Reading a nanobody interface on a TerB family protein

The surface this nanobody covers is mostly helical, with patches of both charges and a few exposed nonpolar side chains. It belongs to a TerB family tellurite resistance protein from a Myxococcales bacterium. All structures and binding effects here are computed predictions, not measurements.

Target sequence: MTLDDLEPHERLAFAGLVRTMVRADGVLTAAESAALSTLAREVGSLRFWRCMTEAQQALPDMEDLSDAARNVSRPPVQQWIYEVLVGMAAADGNMGEAEGRLLDWLRALWGL

Starting nanobody: EVQLVESGGGLVQAGGSLRLSCVASGITLSDKRLAWYRQPPGNERDWVATIRRDRENYADSVKGRFTVSRDNAKNTLYLQMNSLEPEDTATYYCWDNRSQIWGQGTLVTVSS

Predicted complex (target, then binder):
Amino acid sequence: MTLDDLEPHERLAFAGLVRTMVRADGVLTAAESAALSTLAREVGSLRFWRCMTEAQQALPDMEDLSDAARNVSRPPVQQWIYEVLVGMAAADGNMGEAEGRLLDWLRALWGL
Amino acid sequence: EVQLVESGGGLVQAGGSLRLSCVASGITLSDKRLAWYRQPPGNERDWVATIRRDRENYADSVKGRFTVSRDNAKNTLYLQMNSLEPEDTATYYCWDNRSQIWGQGTLVTVSS
Repeated sequence: MTLDDLEPHERLAFAGLVRTMVRADGVLTAAESAALSTLAREVGSLRFWRCMTEAQQALPDMEDLSDAARNVSRPPVQQWIYEVLVGMAAADGNMGEAEGRLLDWLRALWGL
Repeated sequence: EVQLVESGGGLVQAGGSLRLSCVASGITLSDKRLAWYRQPPGNERDWVATIRRDRENYADSVKGRFTVSRDNAKNTLYLQMNSLEPEDTATYYCWDNRSQIWGQGTLVTVSS
């Protein structure tokens, strides 16, 4: 699945969730940067980085992110996004408590 | 039947202004997230602006030129577009978070 397979609001939610996963305090580690670069190549690099910028502007806080995630209503898209985030957390090799809480929250939200 | 209907598009010279409207029928527009997106010819539909309880967020490309607002009495979302540029040429869509539906769009063409 690529970003072309997502609807506009789904792309925004996806980028917002990715941003939230990789931000601890606004500083990226080398591992997180590498994981983002790999993801960008897999899903469409130019469009991915545009979506990341848009999500920062459109979804500045957790309430905005929550509303965006709730609007991802297609089960295949929900499953794909969840799997991407799990893969990113696993590739980091050091899943933090915050990453685990985000994944648990998404699993509950989407009934996964 | 629930519908969102955009209007107010047209041909305008660069530097001009337009006001777009999005009228909801079959539902009352929520106090929750309402948004404008746009799709330039041959491109993807991108986020433009969001309004939520009189909080507003804008894409960098439109900040200071566009203003989103709503009139609950008329069940209408607005986008005031000033200082229009040829790059603003697109079909503009409204999005209602609660209903999760799109309008049919209204075309804005900005000539140089």

Numbering runs sequentially along each chain, without an antibody scheme. Each candidate edits the parent, meaning the best nanobody so far, and is compared with it.

Is Arg55Lys/Asn97Phe predicted to undermine what the parent does well? Result: No, it builds on it substantially, and both edits carry forward. In CDR2, Arg55 only grazes the target's Asp61, whereas lysine forms salt bridges to Asp61 and Asp64. In CDR3, Asn97 hydrogen-bonds to the target's Asn71; phenylalanine bonds to it through the backbone and adds packing. Better charge pairing and a broad ring could both help.

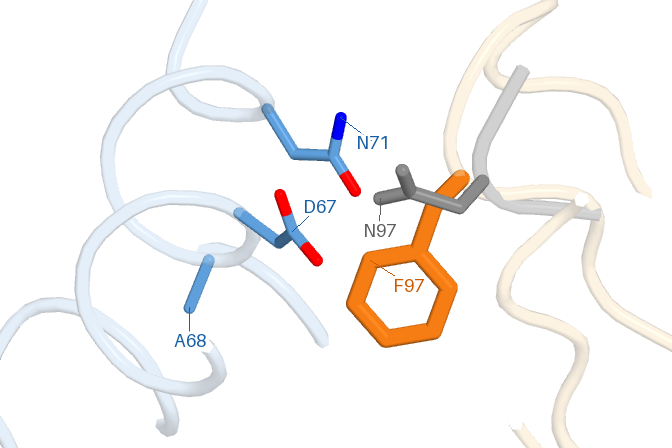
Asn97Phe near Asp67, Ala68 and Asn71, with the old side chain gray, the new one orange and target residues blue. The close-ups each come from a single predicted structure, whose polar contacts are dashed; the text counts only contacts that most of the models share.

Does Arg52Glu/Ala59Gly weaken or strengthen modelled binding? Result: It weakens it sharply, leaving no reliable pose. Both positions lie in CDR2. Arg52 pairs with the target's Glu63 and Asp67, so glutamate would probably be repelled. Ala59 only brushes the target's Gln57, though glycine might also loosen the backbone.

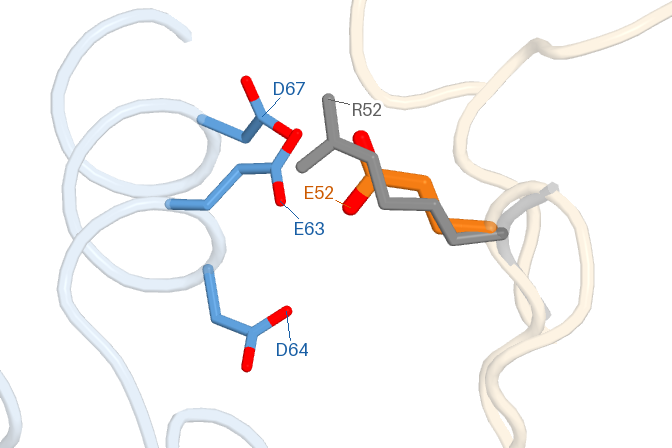
Arg52Glu laid onto the parent's pose, beside target Glu63, Asp64 and Asp67.

What's the predicted binding verdict on Lys55Ser/Phe97Met? Result: Strongly unfavorable, with no dependable placement on the target. Serine lacks the charge for Lys55's salt bridges, and methionine replaces the ring against the target's Asn71 with a flexible chain. Either loss could be responsible.

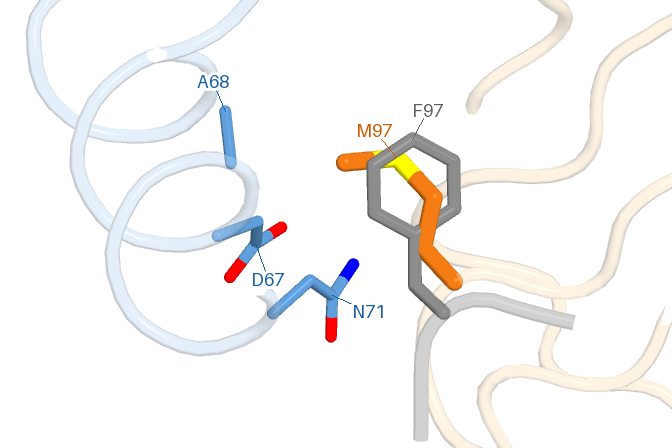
Phe97Met beside target Asp67, Ala68 and Asn71.

Which way does Arg53Gly/Gln100Arg shift predicted affinity? Result: Neither way appreciably, so the parent stays. CDR2 position 53 makes no lasting contact before or after. In CDR3, Gln100 rests against the target's Asn71 and hydrogen-bonds to Ser73, while arginine bonds to the backbone of Arg70 instead. One polar contact seems to substitute for another.

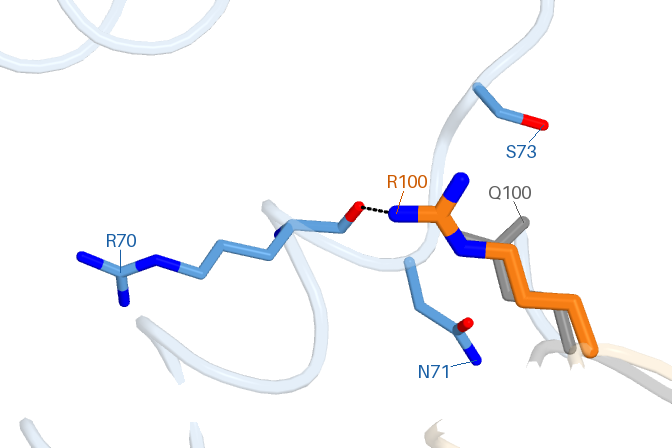
Gln100Arg beside target Arg70, Asn71 and Ser73.

Does Arg33Tyr undercut the parent's modelled binding? Result: Yes, severely, and the pose becomes uncertain. Arg33, in CDR1, lies against the target's Asp64 and Asp67 and forms salt bridges to both. A bulky, neutral ring probably cannot replace a positive charge between these carboxylates.

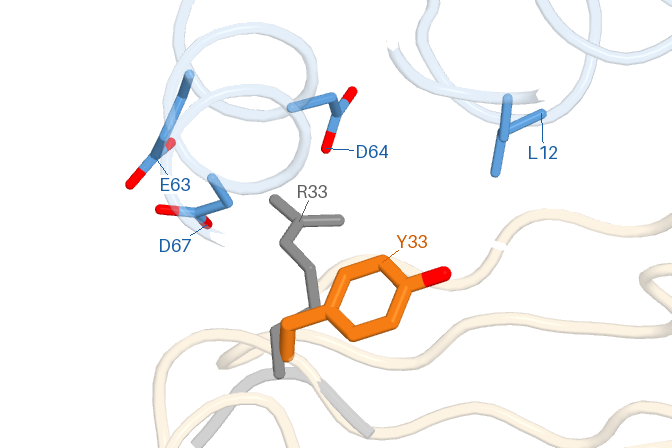
Arg33Tyr laid onto the parent's pose, near target Leu12, Glu63, Asp64 and Asp67.

Is Arg33Lys expected to weaken or strengthen binding? Result: It strengthens it, and the candidate becomes the parent. Lysine keeps the salt bridges to the target's Asp64 and Asp67, while no longer pressing against Asp64. The binder's Trp47 regains contact with the target's Leu12, although binder Phe97 loses its packing against Asn71. The slimmer cation may simply fit better.

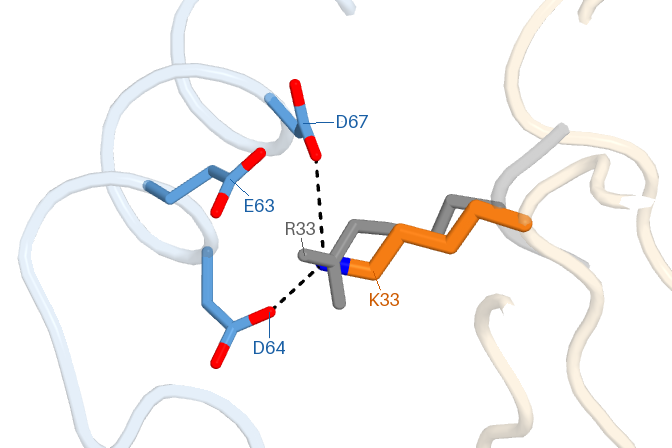
Arg33Lys beside target Glu63, Asp64 and Asp67.

What's the computed verdict on Asn57Leu? Result: Favorable, with stronger predicted binding, so leucine carries forward. The binder's Asn57, in CDR2, hydrogen-bonds to the backbone of the target's Gln57 and touches Pro60. Leucine gives up the bond but stays against the proline. Covering that nonpolar ring with a nonpolar side chain appears to be worth more.

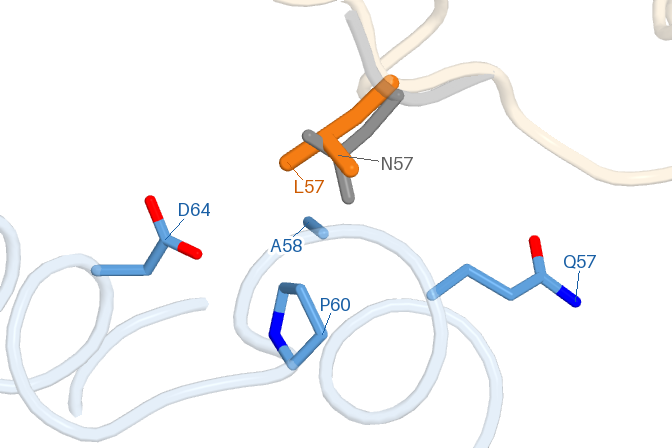
Asn57Leu beside target Gln57, Ala58, Pro60 and Asp64.

In which direction does Lys32His/Leu57Phe move predicted affinity? Result: Upward, and both edits join the parent. Phenylalanine extends the contact from the target's Pro60 to Ala58. Elsewhere, the binder's Tyr37, Trp95 and Phe97 gain contacts with the target's Leu12, Asn71 and Asp67, respectively. CDR1 position 32 has no steady contact in either form, so the ring at 57 is the likelier contributor, though it is not isolated.

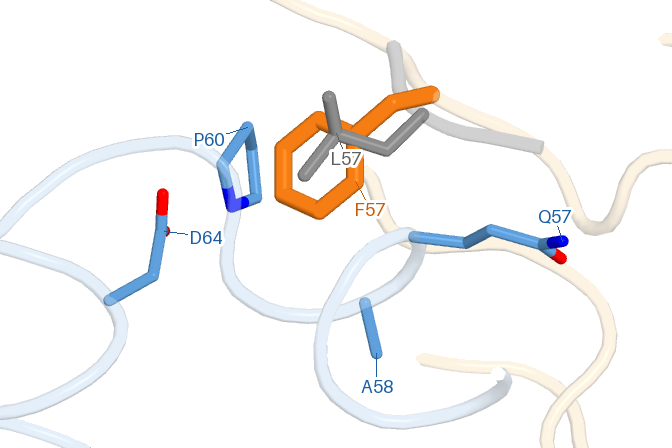
Leu57Phe beside target Gln57, Ala58, Pro60 and Asp64.

Is Lys33Arg/Phe57Val predicted to erode the parent's hold? Result: Yes, by a wide margin. Arginine retains the salt bridges to the target's Asp64 and Asp67, and valine still touches Ala58 and Pro60, so the local contacts explain little. Packing against the target's Arg11, Leu12 and Glu63 is reduced elsewhere, hinting that a larger cation and a smaller nonpolar group seat the binder differently.

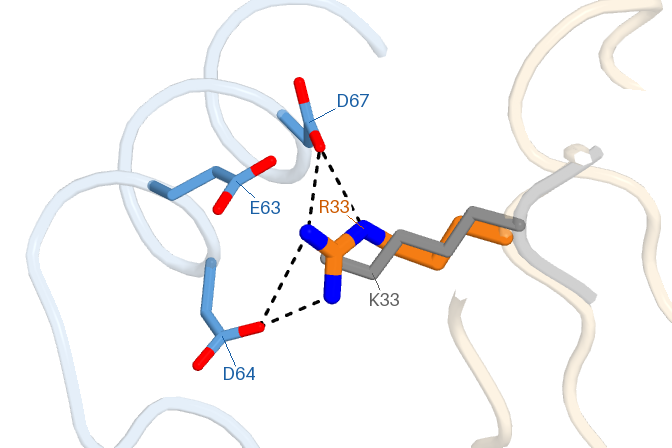
Lys33Arg beside target Glu63, Asp64 and Asp67.

Does Phe57Asn/Gln100Pro weaken or strengthen computed binding? Result: It weakens it greatly. Asparagine leaves the target's Ala58 and Pro60 for Gln57. Proline still touches the target's Asn71 but loses the hydrogen bond to Ser73. The binder's Lys33 also shifts, giving up its salt bridge to the target's Asp67, so the damage seems to spread beyond the edited sites.

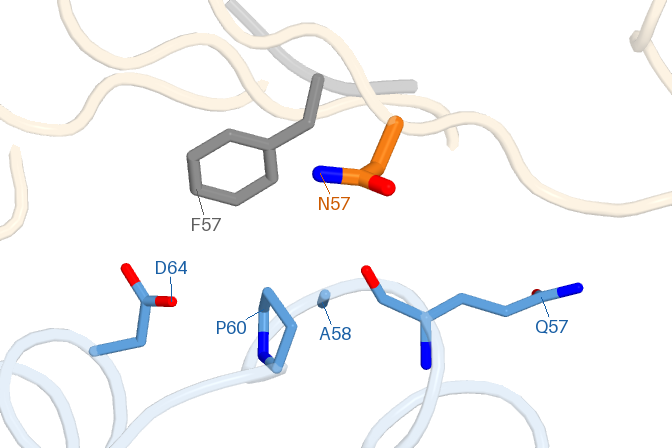
Phe57Asn beside target Gln57, Ala58, Pro60 and Asp64.

What binding verdict does Lys33Glu/Phe97Val receive in the predictions? Result: Very unfavorable, with no trustworthy pose. Glutamate would put a negative charge where lysine bridges the target's Asp64 and Asp67, and valine removes the ring resting on Asp67. Repulsion is plausible, but the two effects cannot be separated.

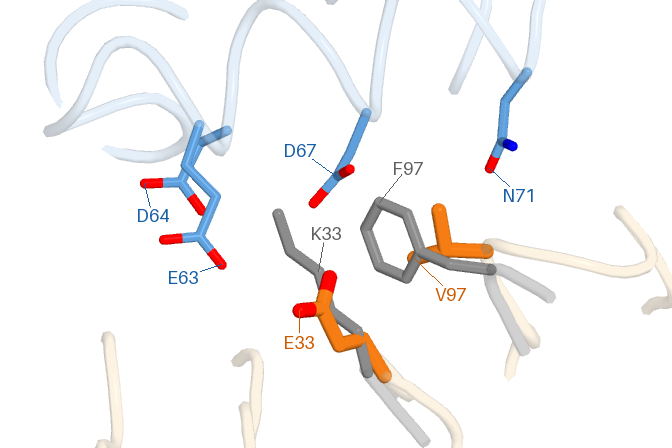
Lys33Glu/Phe97Val laid onto the parent's pose, beside target Glu63, Asp64, Asp67 and Asn71.

Which way is Phe97Leu expected to shift affinity? Result: Steeply downward, and the binder has no convincing placement. Phe97 lies against the target's Asp67 and bonds through its backbone to Asn71. Leucine could in principle keep that bond, so this lone edit suggests that the ring's size and flatness matter beyond simply being nonpolar.

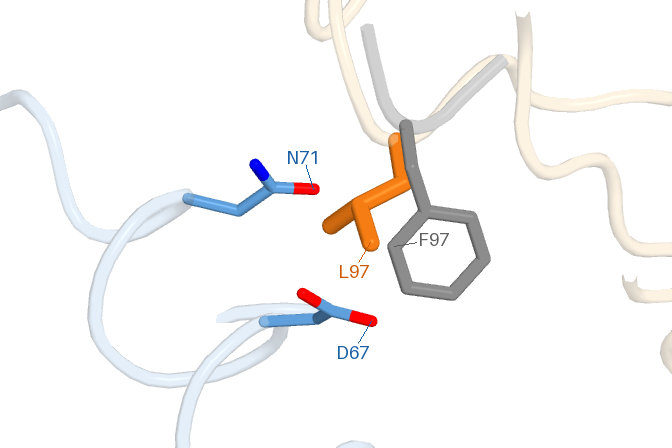
Phe97Leu laid onto the parent's pose, beside target Asp67 and Asn71.

Does Gln100Val undermine the parent's predicted binding? Result: Yes, heavily, and the pose is left in doubt. Valine is short and branched, and cannot offer glutamine's side-chain hydrogen bond to the target's Ser73. Since arginine is tolerated in an earlier candidate, this position seems to favor a long, polar side chain.

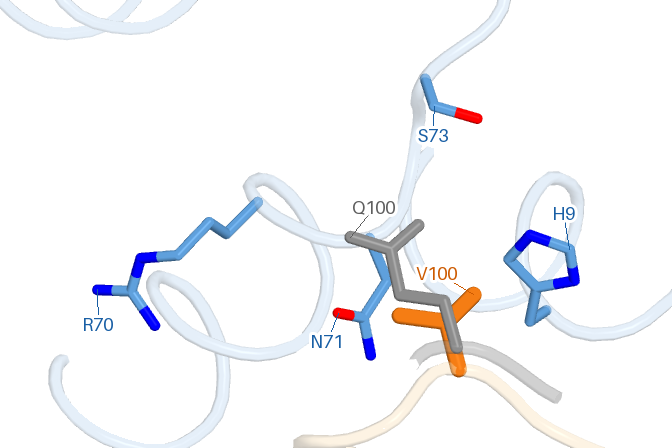
Gln100Val beside target His9, Arg70, Asn71 and Ser73.

Is Trp95His modelled to weaken or strengthen binding? Result: It weakens it drastically, with no settled pose. Trp95, in CDR3, spans the target's His9 and Asn71 and hydrogen-bonds to the latter. Histidine can also donate a hydrogen bond, but its smaller ring probably cannot cover both residues.

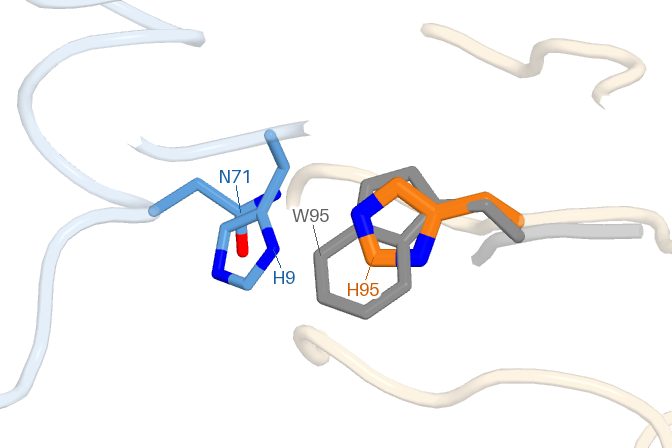
Trp95His beside target His9 and Asn71.

What's the predicted verdict on Ala59Gly/Phe97Tyr? Result: Strongly unfavorable, without a credible pose. Tyrosine keeps the ring that meets the target's Asp67 but adds a hydroxyl, which may not fit. Glycine removes little contact with the target's Gln57 but could make CDR2 more flexible. Neither edit is tested alone, so the cause stays open.

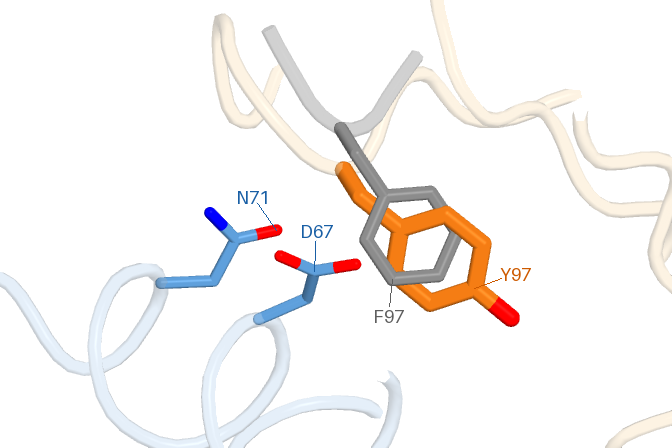
Phe97Tyr laid onto the parent's pose, beside target Asp67 and Asn71.

Where does Lys33Gly/Phe97Ile send expected affinity? Result: Far downward, with no dependable pose. Glycine removes the charge that pairs with the target's Asp64 and Asp67, while isoleucine replaces the flat ring with a branched chain. Asp67 would thus lose both its salt bridge and its aromatic neighbor.

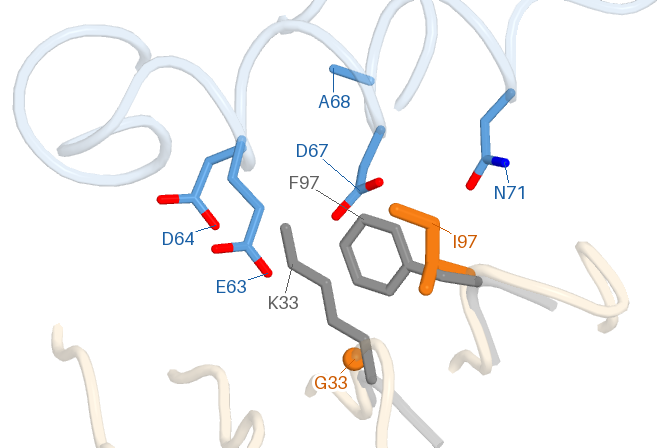
Lys33Gly/Phe97Ile laid onto the parent's pose, near target Glu63, Asp64, Asp67 and Asn71.

Is Leu29Ile predicted to undermine the parent? Result: No, it keeps pace, and the parent is retained. Neither side chain at this CDR1 position contacts the target steadily, so exchanging similar nonpolar residues probably leaves the interface undisturbed.

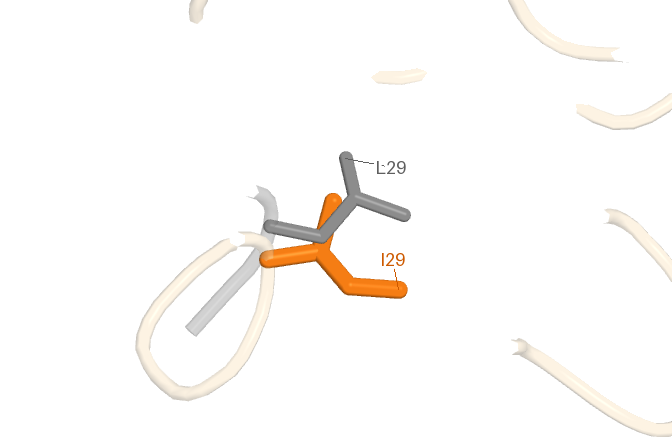
Leu29Ile, with no target residue close enough to be drawn.

The best design overall is the Lys32His/Leu57Phe candidate, which differs from the start by Lys32His/Arg33Lys/Arg55Lys/Asn57Phe/Asn97Phe. It is predicted to bind far better than the starting nanobody, with a confidently modelled interface.

Final nanobody: EVQLVESGGGLVQAGGSLRLSCVASGITLSDHKLAWYRQPPGNERDWVATIRRDKEFYADSVKGRFTVSRDNAKNTLYLQMNSLEPEDTATYYCWDFRSQIWGQGTLVTVSS

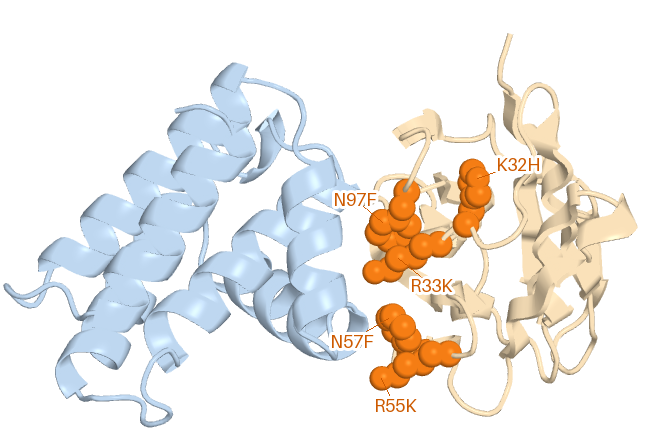
The final complex, with the target pale blue, the binder pale orange and side chains that differ from the start as orange spheres.

The binder's framework supplies a base that these edits never test. Its Tyr37, Arg45 and Trp102 gather around the target's Pro8, Trp47 covers Leu12, Glu54, Gln57 and Ala58, and Asp60 hydrogen-bonds to Gln57. Its Glu44 and Asp46 pair with the target's Arg11, Arg47 and Arg50.

On that base, the predictions favor positive charge facing the target's Asp61, Glu63, Asp64 and Asp67, supplied by the binder's Lys33, Arg52 and Lys55, with lysine preferred over arginine at 33. They favor a large nonpolar side chain at binder position 57, over the target's Ala58 and Pro60. Around the target's Asn71, they favor tryptophan at 95, phenylalanine at 97 and a long polar residue at 100. They argue against acidic or neutral replacements for those cations, smaller substitutes for the rings, and valine at 100.